# Substitutions in a nanobody against a DUF6642 family protein

The target is a DUF6642 family protein from Mycobacteriales, possibly a single domain of it.

Target sequence: MGSPRLPGVLCLEGDWDVSPESRLSVEPALRLLERNEQIKLIRRGVSTRGELEHHVDTWLSRGLKDYDFAFLGFHGSARTLYLGDVELSLDDLADIIDGRGAGKVLYLASCKVMAAEADVLQEFCARTGIKGLVGYTRNVNWIEAAAFELLLVSTLTRSKGTRIKPAYDRIVRKYPDMSTRLGLRMSHLTWTSDTLPRR

Starting nanobody, numbered sequentially along the chain: QVQLQESGGGLVQAGGSLRLSCAASGSIPSNGIWGWYRQAPGKQREFVAISRGGVIAYAGSVKGRFTISRDNAKNTVYLQMNSLEPEDTAVYYCNVYQNRQQYWGQGTQVTVSA

Every structure and every effect on binding described here comes from computation, not from measurement.

## CDR1 and the base of CDR3

Step 1 makes I33L in CDR1 of the starting nanobody, and predicted affinity falls. Leucine is an isomer of isoleucine with its branch one carbon farther from the backbone. Neither version settles reliably on the target, so there are no contacts to explain the difference. The starting design remains the reference, the best design so far.

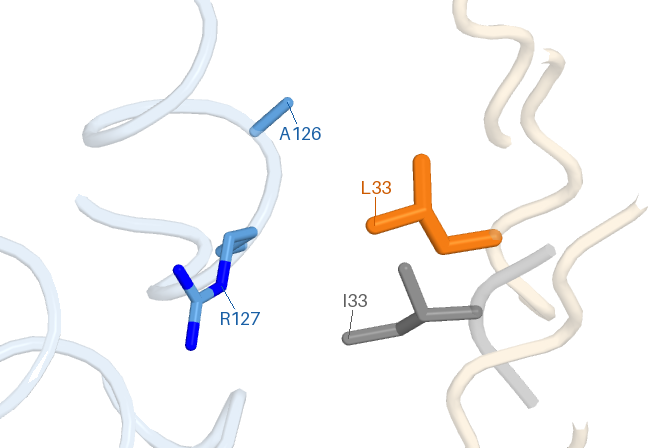
I33L near the target's Ala126 and Arg127, with the old side chain in gray, the new one in orange and target residues in blue. Only one of the repeated predictions is pictured each time, with dashes for its possible hydrogen bonds; the text counts only contacts that most of the models share.

In step 2, Y97G in CDR3 is predicted to boost binding greatly. With Tyr97 the nanobody has no dependable placement; with Gly97 it has one, although the glycine makes no lasting contact with the target. Removing the ring may clear an obstruction, or glycine may let the loop bend into a more suitable shape. This design becomes the reference.

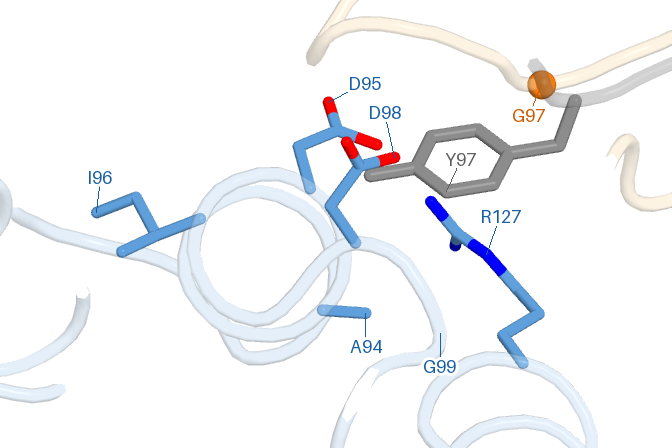
Y97G with the target's Asp95, Ile96, Asp98 and Arg127.

## Around the target's Arg127 and Asp98

Step 3 tries I33L alongside Gly97, and it is expected to reduce affinity. Both isomers rest against the target's Arg127. Elsewhere, the nanobody's Arg100 gains contact with the target's Asp98, including a hydrogen bond from its own backbone. These contacts do not account for the decline, and Ile33 stays.

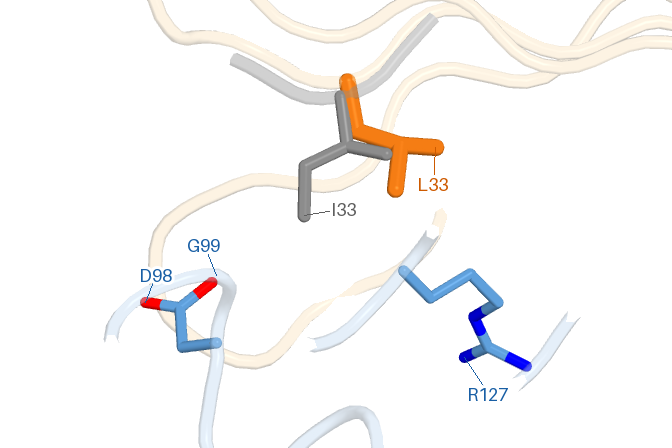
I33L beside the target's Asp98, Gly99 and Arg127.

With R100K in CDR3, step 4, predicted affinity rises. The nanobody's Arg100 lies against the target's Glu53 and Ile96, forms a salt bridge with Asp57 and hydrogen-bonds to the backbone of Ile96. Lys100 keeps the salt bridge but leans on Asp95 and Asp98 instead, and its backbone hydrogen-bonds to Asp98. The nanobody's Gln102 also gains a hydrogen bond to the target's Asp91.

Either side chain sits close to the like charge of the target's own Arg100, so that potential repulsion remains. Lysine's smaller tip may let the loop settle better along this acidic patch while still pairing with Asp57. The reference now carries Y97G+R100K.

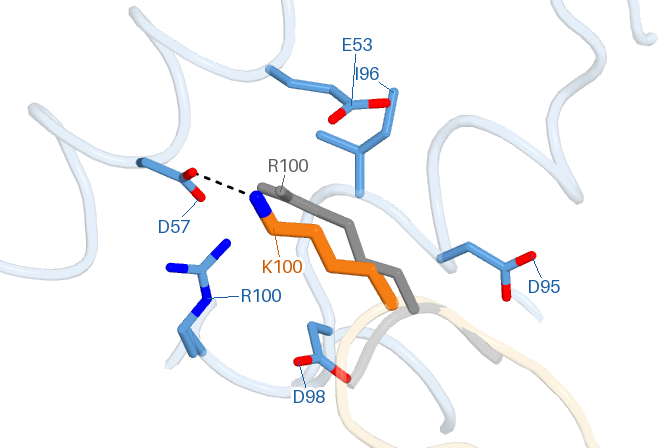
R100K among the target's Glu53, Asp57, Asp95, Ile96, Asp98 and Arg100.

Step 5 applies I33L to this new reference and is predicted to diminish binding sharply. Leu33 still meets the target's Arg127, and the nanobody's Ala57 gains contact with Leu189. However, the nanobody's Arg52 loses its hydrogen bond to the target's Ala126 backbone, Lys100 leaves Asp95, and Gln102 loses its bond to Asp91. A small change of shape in CDR1 seems to unsettle both other loops.

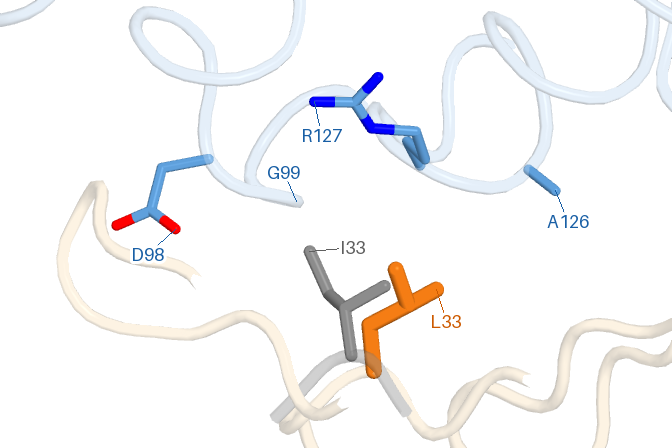
I33L with the target's Asp98, Gly99, Ala126 and Arg127.

## CDR2 beside the target's Ala126 and Leu189

V55L, step 6, brings a large fall in predicted affinity. Valine and leucine both make a hydrophobic contact with the target's Leu189, in a loop, and the nanobody's Ala57 now joins them. Meanwhile Lys100 and Gln102 in CDR3 no longer rest against the target's Asp95. The extra carbon may nudge the whole nanobody out of position.

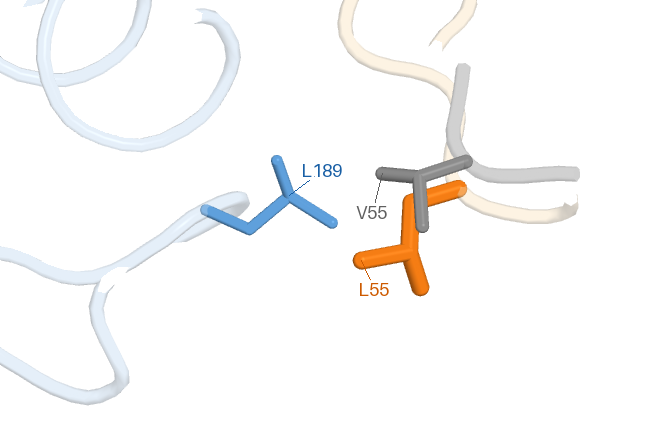
V55L next to the target's Leu189.

In step 7, R52K is expected to reduce affinity greatly. The nanobody's Arg52 hydrogen-bonds to the backbone of the target's Ala126, near the end of a helix, whereas the lysine variant has no reliable binding position. The swap that helps at position 100 does not transfer here. Charge is unchanged, which suggests that arginine's reach or its flat, hydrogen-bonding guanidinium group is what matters.

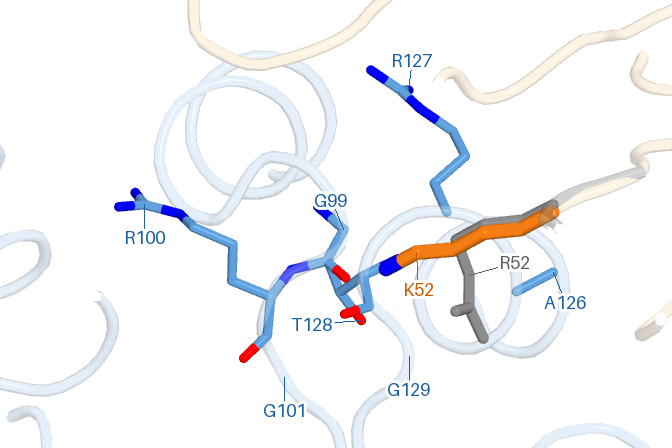
R52K, laid onto the earlier design's pose, near the target's Ala126, Arg127, Thr128 and Gly129.

Predicted affinity falls steeply with A57L in step 8. The nanobody's Ala57 only grazes the target's Ala126 and Leu189, which might look like a gap for a larger hydrophobic group to fill. Yet with Leu57 the complex can no longer be modelled with confidence. A light contact need not mean there is room to spare.

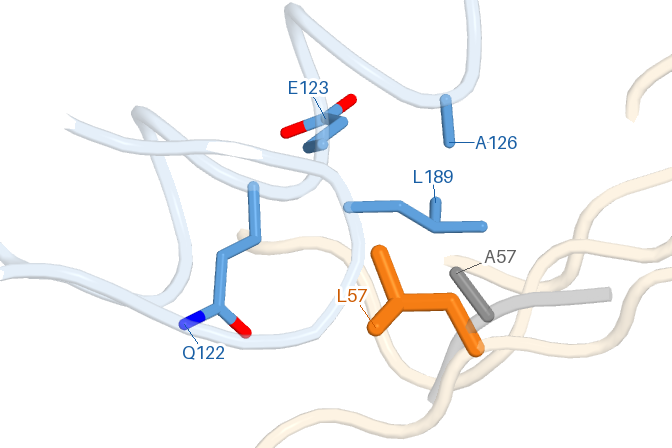
A57L with the target's Gln122, Glu123, Ala126 and Leu189.

## The CDR3 tip and the CDR2 contacts

Step 9, K100Y, is predicted to diminish binding substantially. Lys100 bridges to the target's Asp57 and lies along Asp95 and Asp98, while the tyrosine variant finds no dependable placement. Tyrosine removes the like-charge pairing with the target's Arg100, but also the means to form a salt bridge. In such acidic surroundings the positive charge is probably worth more than it costs.

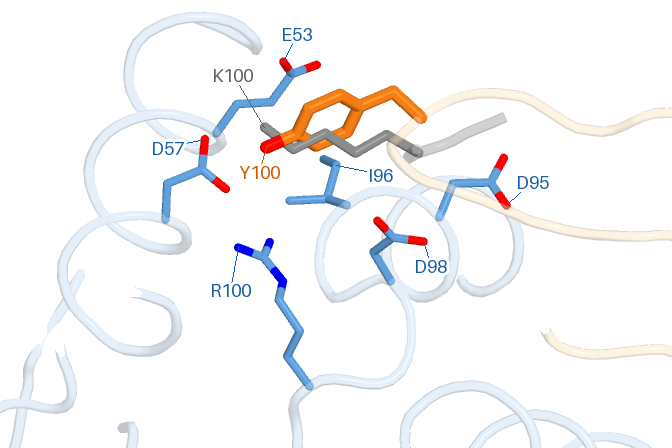
K100Y, laid onto the earlier design's pose, with the target's Asp57, Asp95, Asp98 and Arg100.

V55I in step 10 is expected to reduce affinity. Isoleucine keeps valine's branch next to the backbone and its contact with the target's Leu189, but the nanobody's Gln102 no longer lies against Asp95. The penalty is milder than with leucine. Together the two variants suggest that this branching helps and that valine is already large enough.

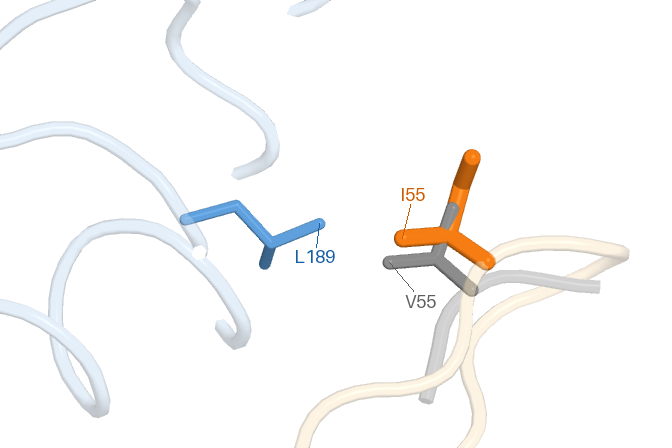
V55I beside the target's Leu189.

Step 11 introduces K100T, and predicted affinity drops a long way. Threonine is short and neutral, so it cannot reproduce the salt bridge from Lys100 to the target's Asp57, and the variant has no trustworthy binding position. A small neutral residue and a large one both fare poorly here, which points to a need for a long, positive side chain.

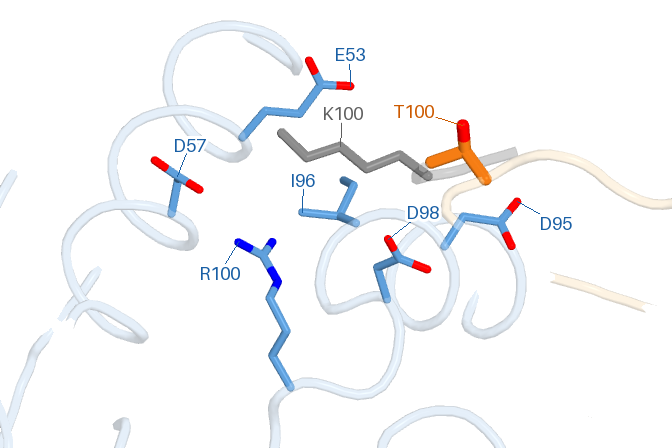
K100T with the target's Asp57, Asp95, Asp98 and Arg100.

For I50L in CDR2, step 12, the prediction is much weaker binding. Ile50 lies across the target's Glu123, Ala126 and Arg127, on one face of a helix. Leu50 keeps Ala126 and Arg127 but loses Glu123. The nanobody's framework Phe47 also parts from the target's Asp119, and Gln102 loses its bond to Asp91. As at position 33, isoleucine's shape appears to matter beyond its hydrophobicity.

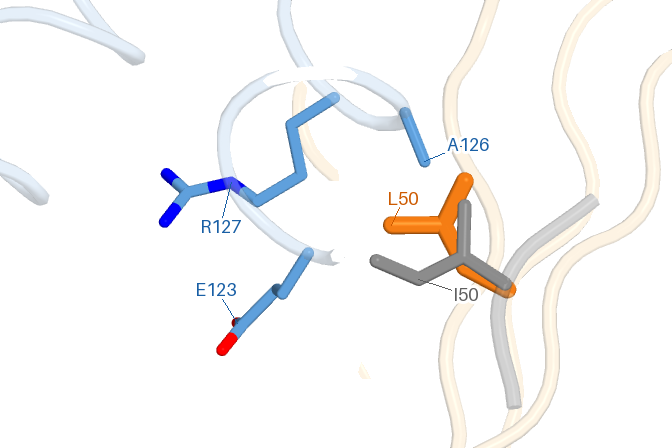
I50L against the target's Glu123, Ala126 and Arg127.

R52V, step 13, is predicted to diminish binding severely. Valine's side chain cannot donate the hydrogen bond that the nanobody's Arg52 makes to the target's Ala126 backbone, and the variant's placement becomes uncertain. Taken with the lysine result, this supports a specific role for arginine.

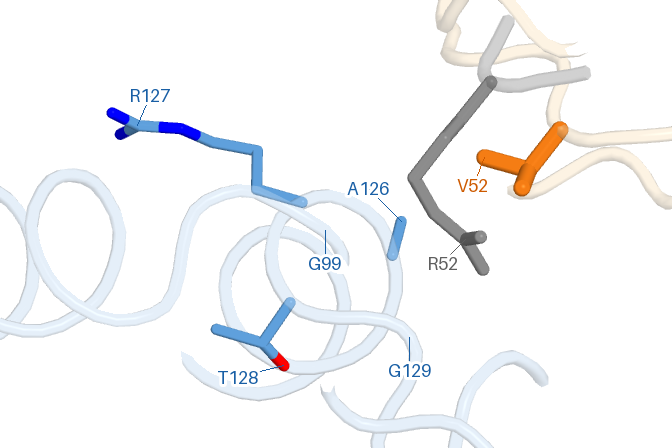
R52V near the target's Ala126, Arg127, Thr128 and Gly129.

## Along the target's helix from Asp119 to Arg127

In step 14, A57M is expected to reduce affinity by a wide margin. Where alanine only brushes the target's Ala126 and Leu189, methionine presses against both and reaches Gln122. But the nanobody's Gly60 loses its backbone hydrogen bond to the target's Asp119, and Gln102 loses its bond to Asp91. The added bulk may gain local contact by propping the surfaces apart elsewhere.

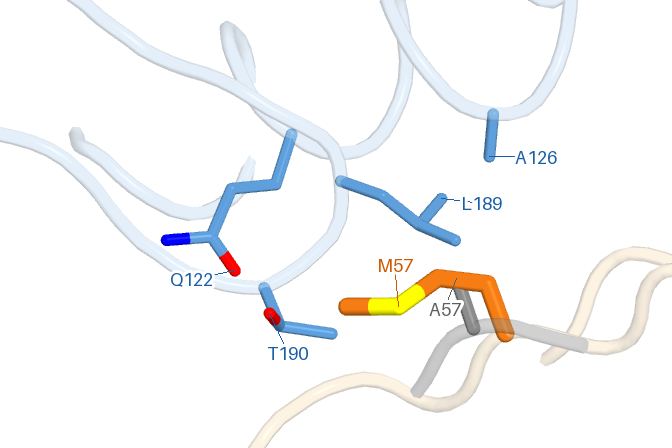
A57M with the target's Gln122, Ala126, Leu189 and Thr190.

Predicted affinity falls with A59F in CDR2, step 15. Ala59 scarcely reaches the target's Asp119, while Phe59 rests against it, and the nanobody's Arg52 gains contact with the target's Gly99 and Gly129. In exchange, Val55 leaves Leu189, and the hydrogen bonds from Gly60 to Asp119 and Gln102 to Asp91 disappear. The nanobody's Glu46 also comes near Asp119, pairing negative charges. The ring seems to shift the nanobody into a poorer fit.

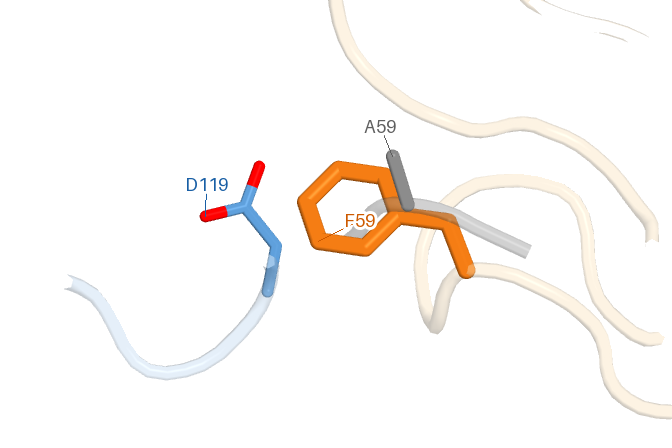
A59F next to the target's Asp119.

Step 16, I33M, is predicted to diminish binding. Methionine touches the target's Arg127 just as isoleucine does, but the nanobody's Gln102 no longer rests against Asp95. Like leucine, methionine lacks a branch next to the backbone, so isoleucine's stiffer shape may be what supports the neighboring loops.

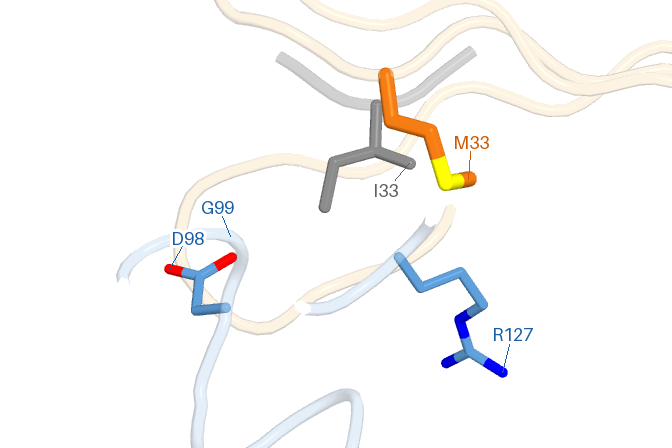
I33M with the target's Asp98, Gly99 and Arg127.

With A57F in step 17, predicted affinity falls heavily. Phenylalanine replaces alanine's faint contacts with fuller ones to the target's Gln122, Ala126 and Leu189. The nanobody's Ile33 then loses Arg127, Val55 loses Leu189, and Gly60 loses its hydrogen bond to Asp119. Branched, flexible and aromatic replacements all score a large predicted loss at position 57, so size is the likely problem.

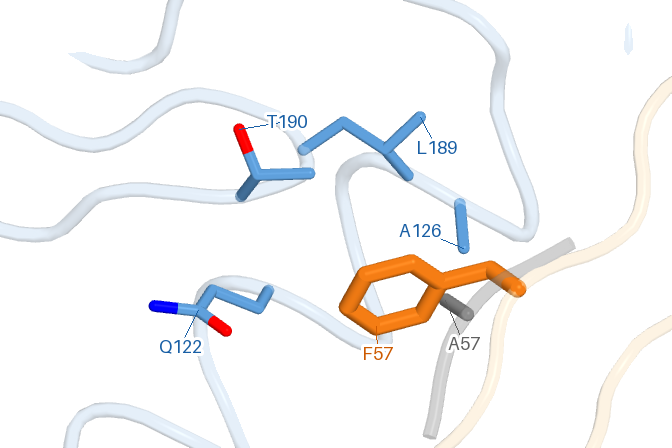
A57F with the target's Gln122, Ala126, Leu189 and Thr190.

A59R, step 18, is expected to reduce affinity strongly. Unlike the lightly touching Ala59, Arg59 lies against the target's Asp119 and forms a salt bridge with it, and no contact is lost elsewhere. The contacts do not explain this result. Since phenylalanine also lowers predicted affinity here, a small residue may simply suit the position.

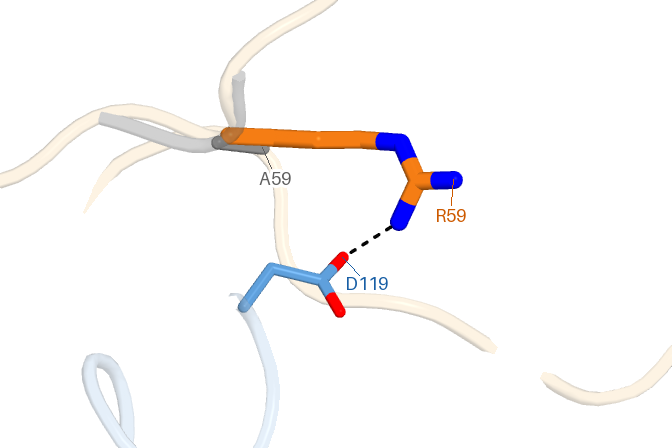
A59R beside the target's Asp119.

## The interface as a whole

The best design is the reference from step 4, carrying Y97G+R100K. It is predicted to bind far better than the starting nanobody, and its interface is modelled with confidence.

Final sequence: QVQLQESGGGLVQAGGSLRLSCAASGSIPSNGIWGWYRQAPGKQREFVAISRGGVIAYAGSVKGRFTISRDNAKNTVYLQMNSLEPEDTAVYYCNVGQNKQQYWGQGTQVTVSA

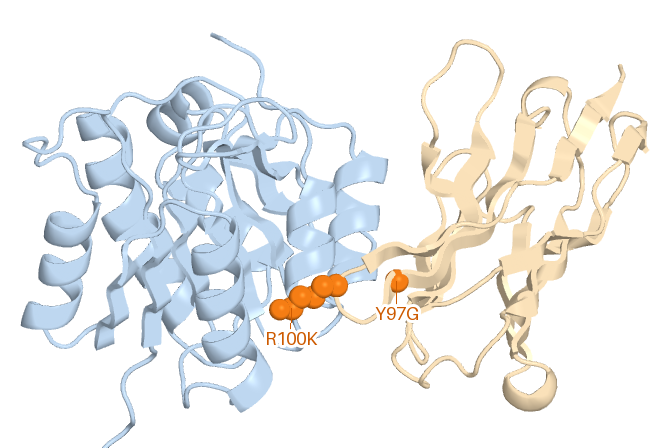
The whole final complex, with the target in pale blue, the nanobody in pale orange and the side chains that differ from the start as orange spheres.

On the target's acidic patch, the predictions favor a long, positive side chain at nanobody position 100, with lysine ahead of arginine, to pair with Asp57. Around it, the backbones of the nanobody's Asn99 and Lys100 hydrogen-bond to the target's Asp98, and Gln102 bonds to Asp91 and Asp95. Glycine is strongly preferred to tyrosine at position 97, apparently for the room or flexibility it gives CDR3.

Along the target's helix from Asp119 to Arg127 and at nearby Leu189, they favor hydrophobic side chains branched next to the backbone: Ile33 against Arg127, Ile50 across Glu123, Ala126 and Arg127, and Val55 against Leu189. Position 52 does best with arginine, bonded to the Ala126 backbone. The nanobody's framework contributes too, though these positions are not varied: Tyr37 hydrogen-bonds to the target's Glu123, Phe47 covers Asp119 and Glu123, and the Gly60 backbone bonds to Asp119.

The predictions argue against neutral residues at position 100, against anything larger than alanine at 57 and 59, and against even conservative swaps at 33, 50, 52 and 55. They favor keeping the helix and the acidic patch engaged together over adding contact at any single spot.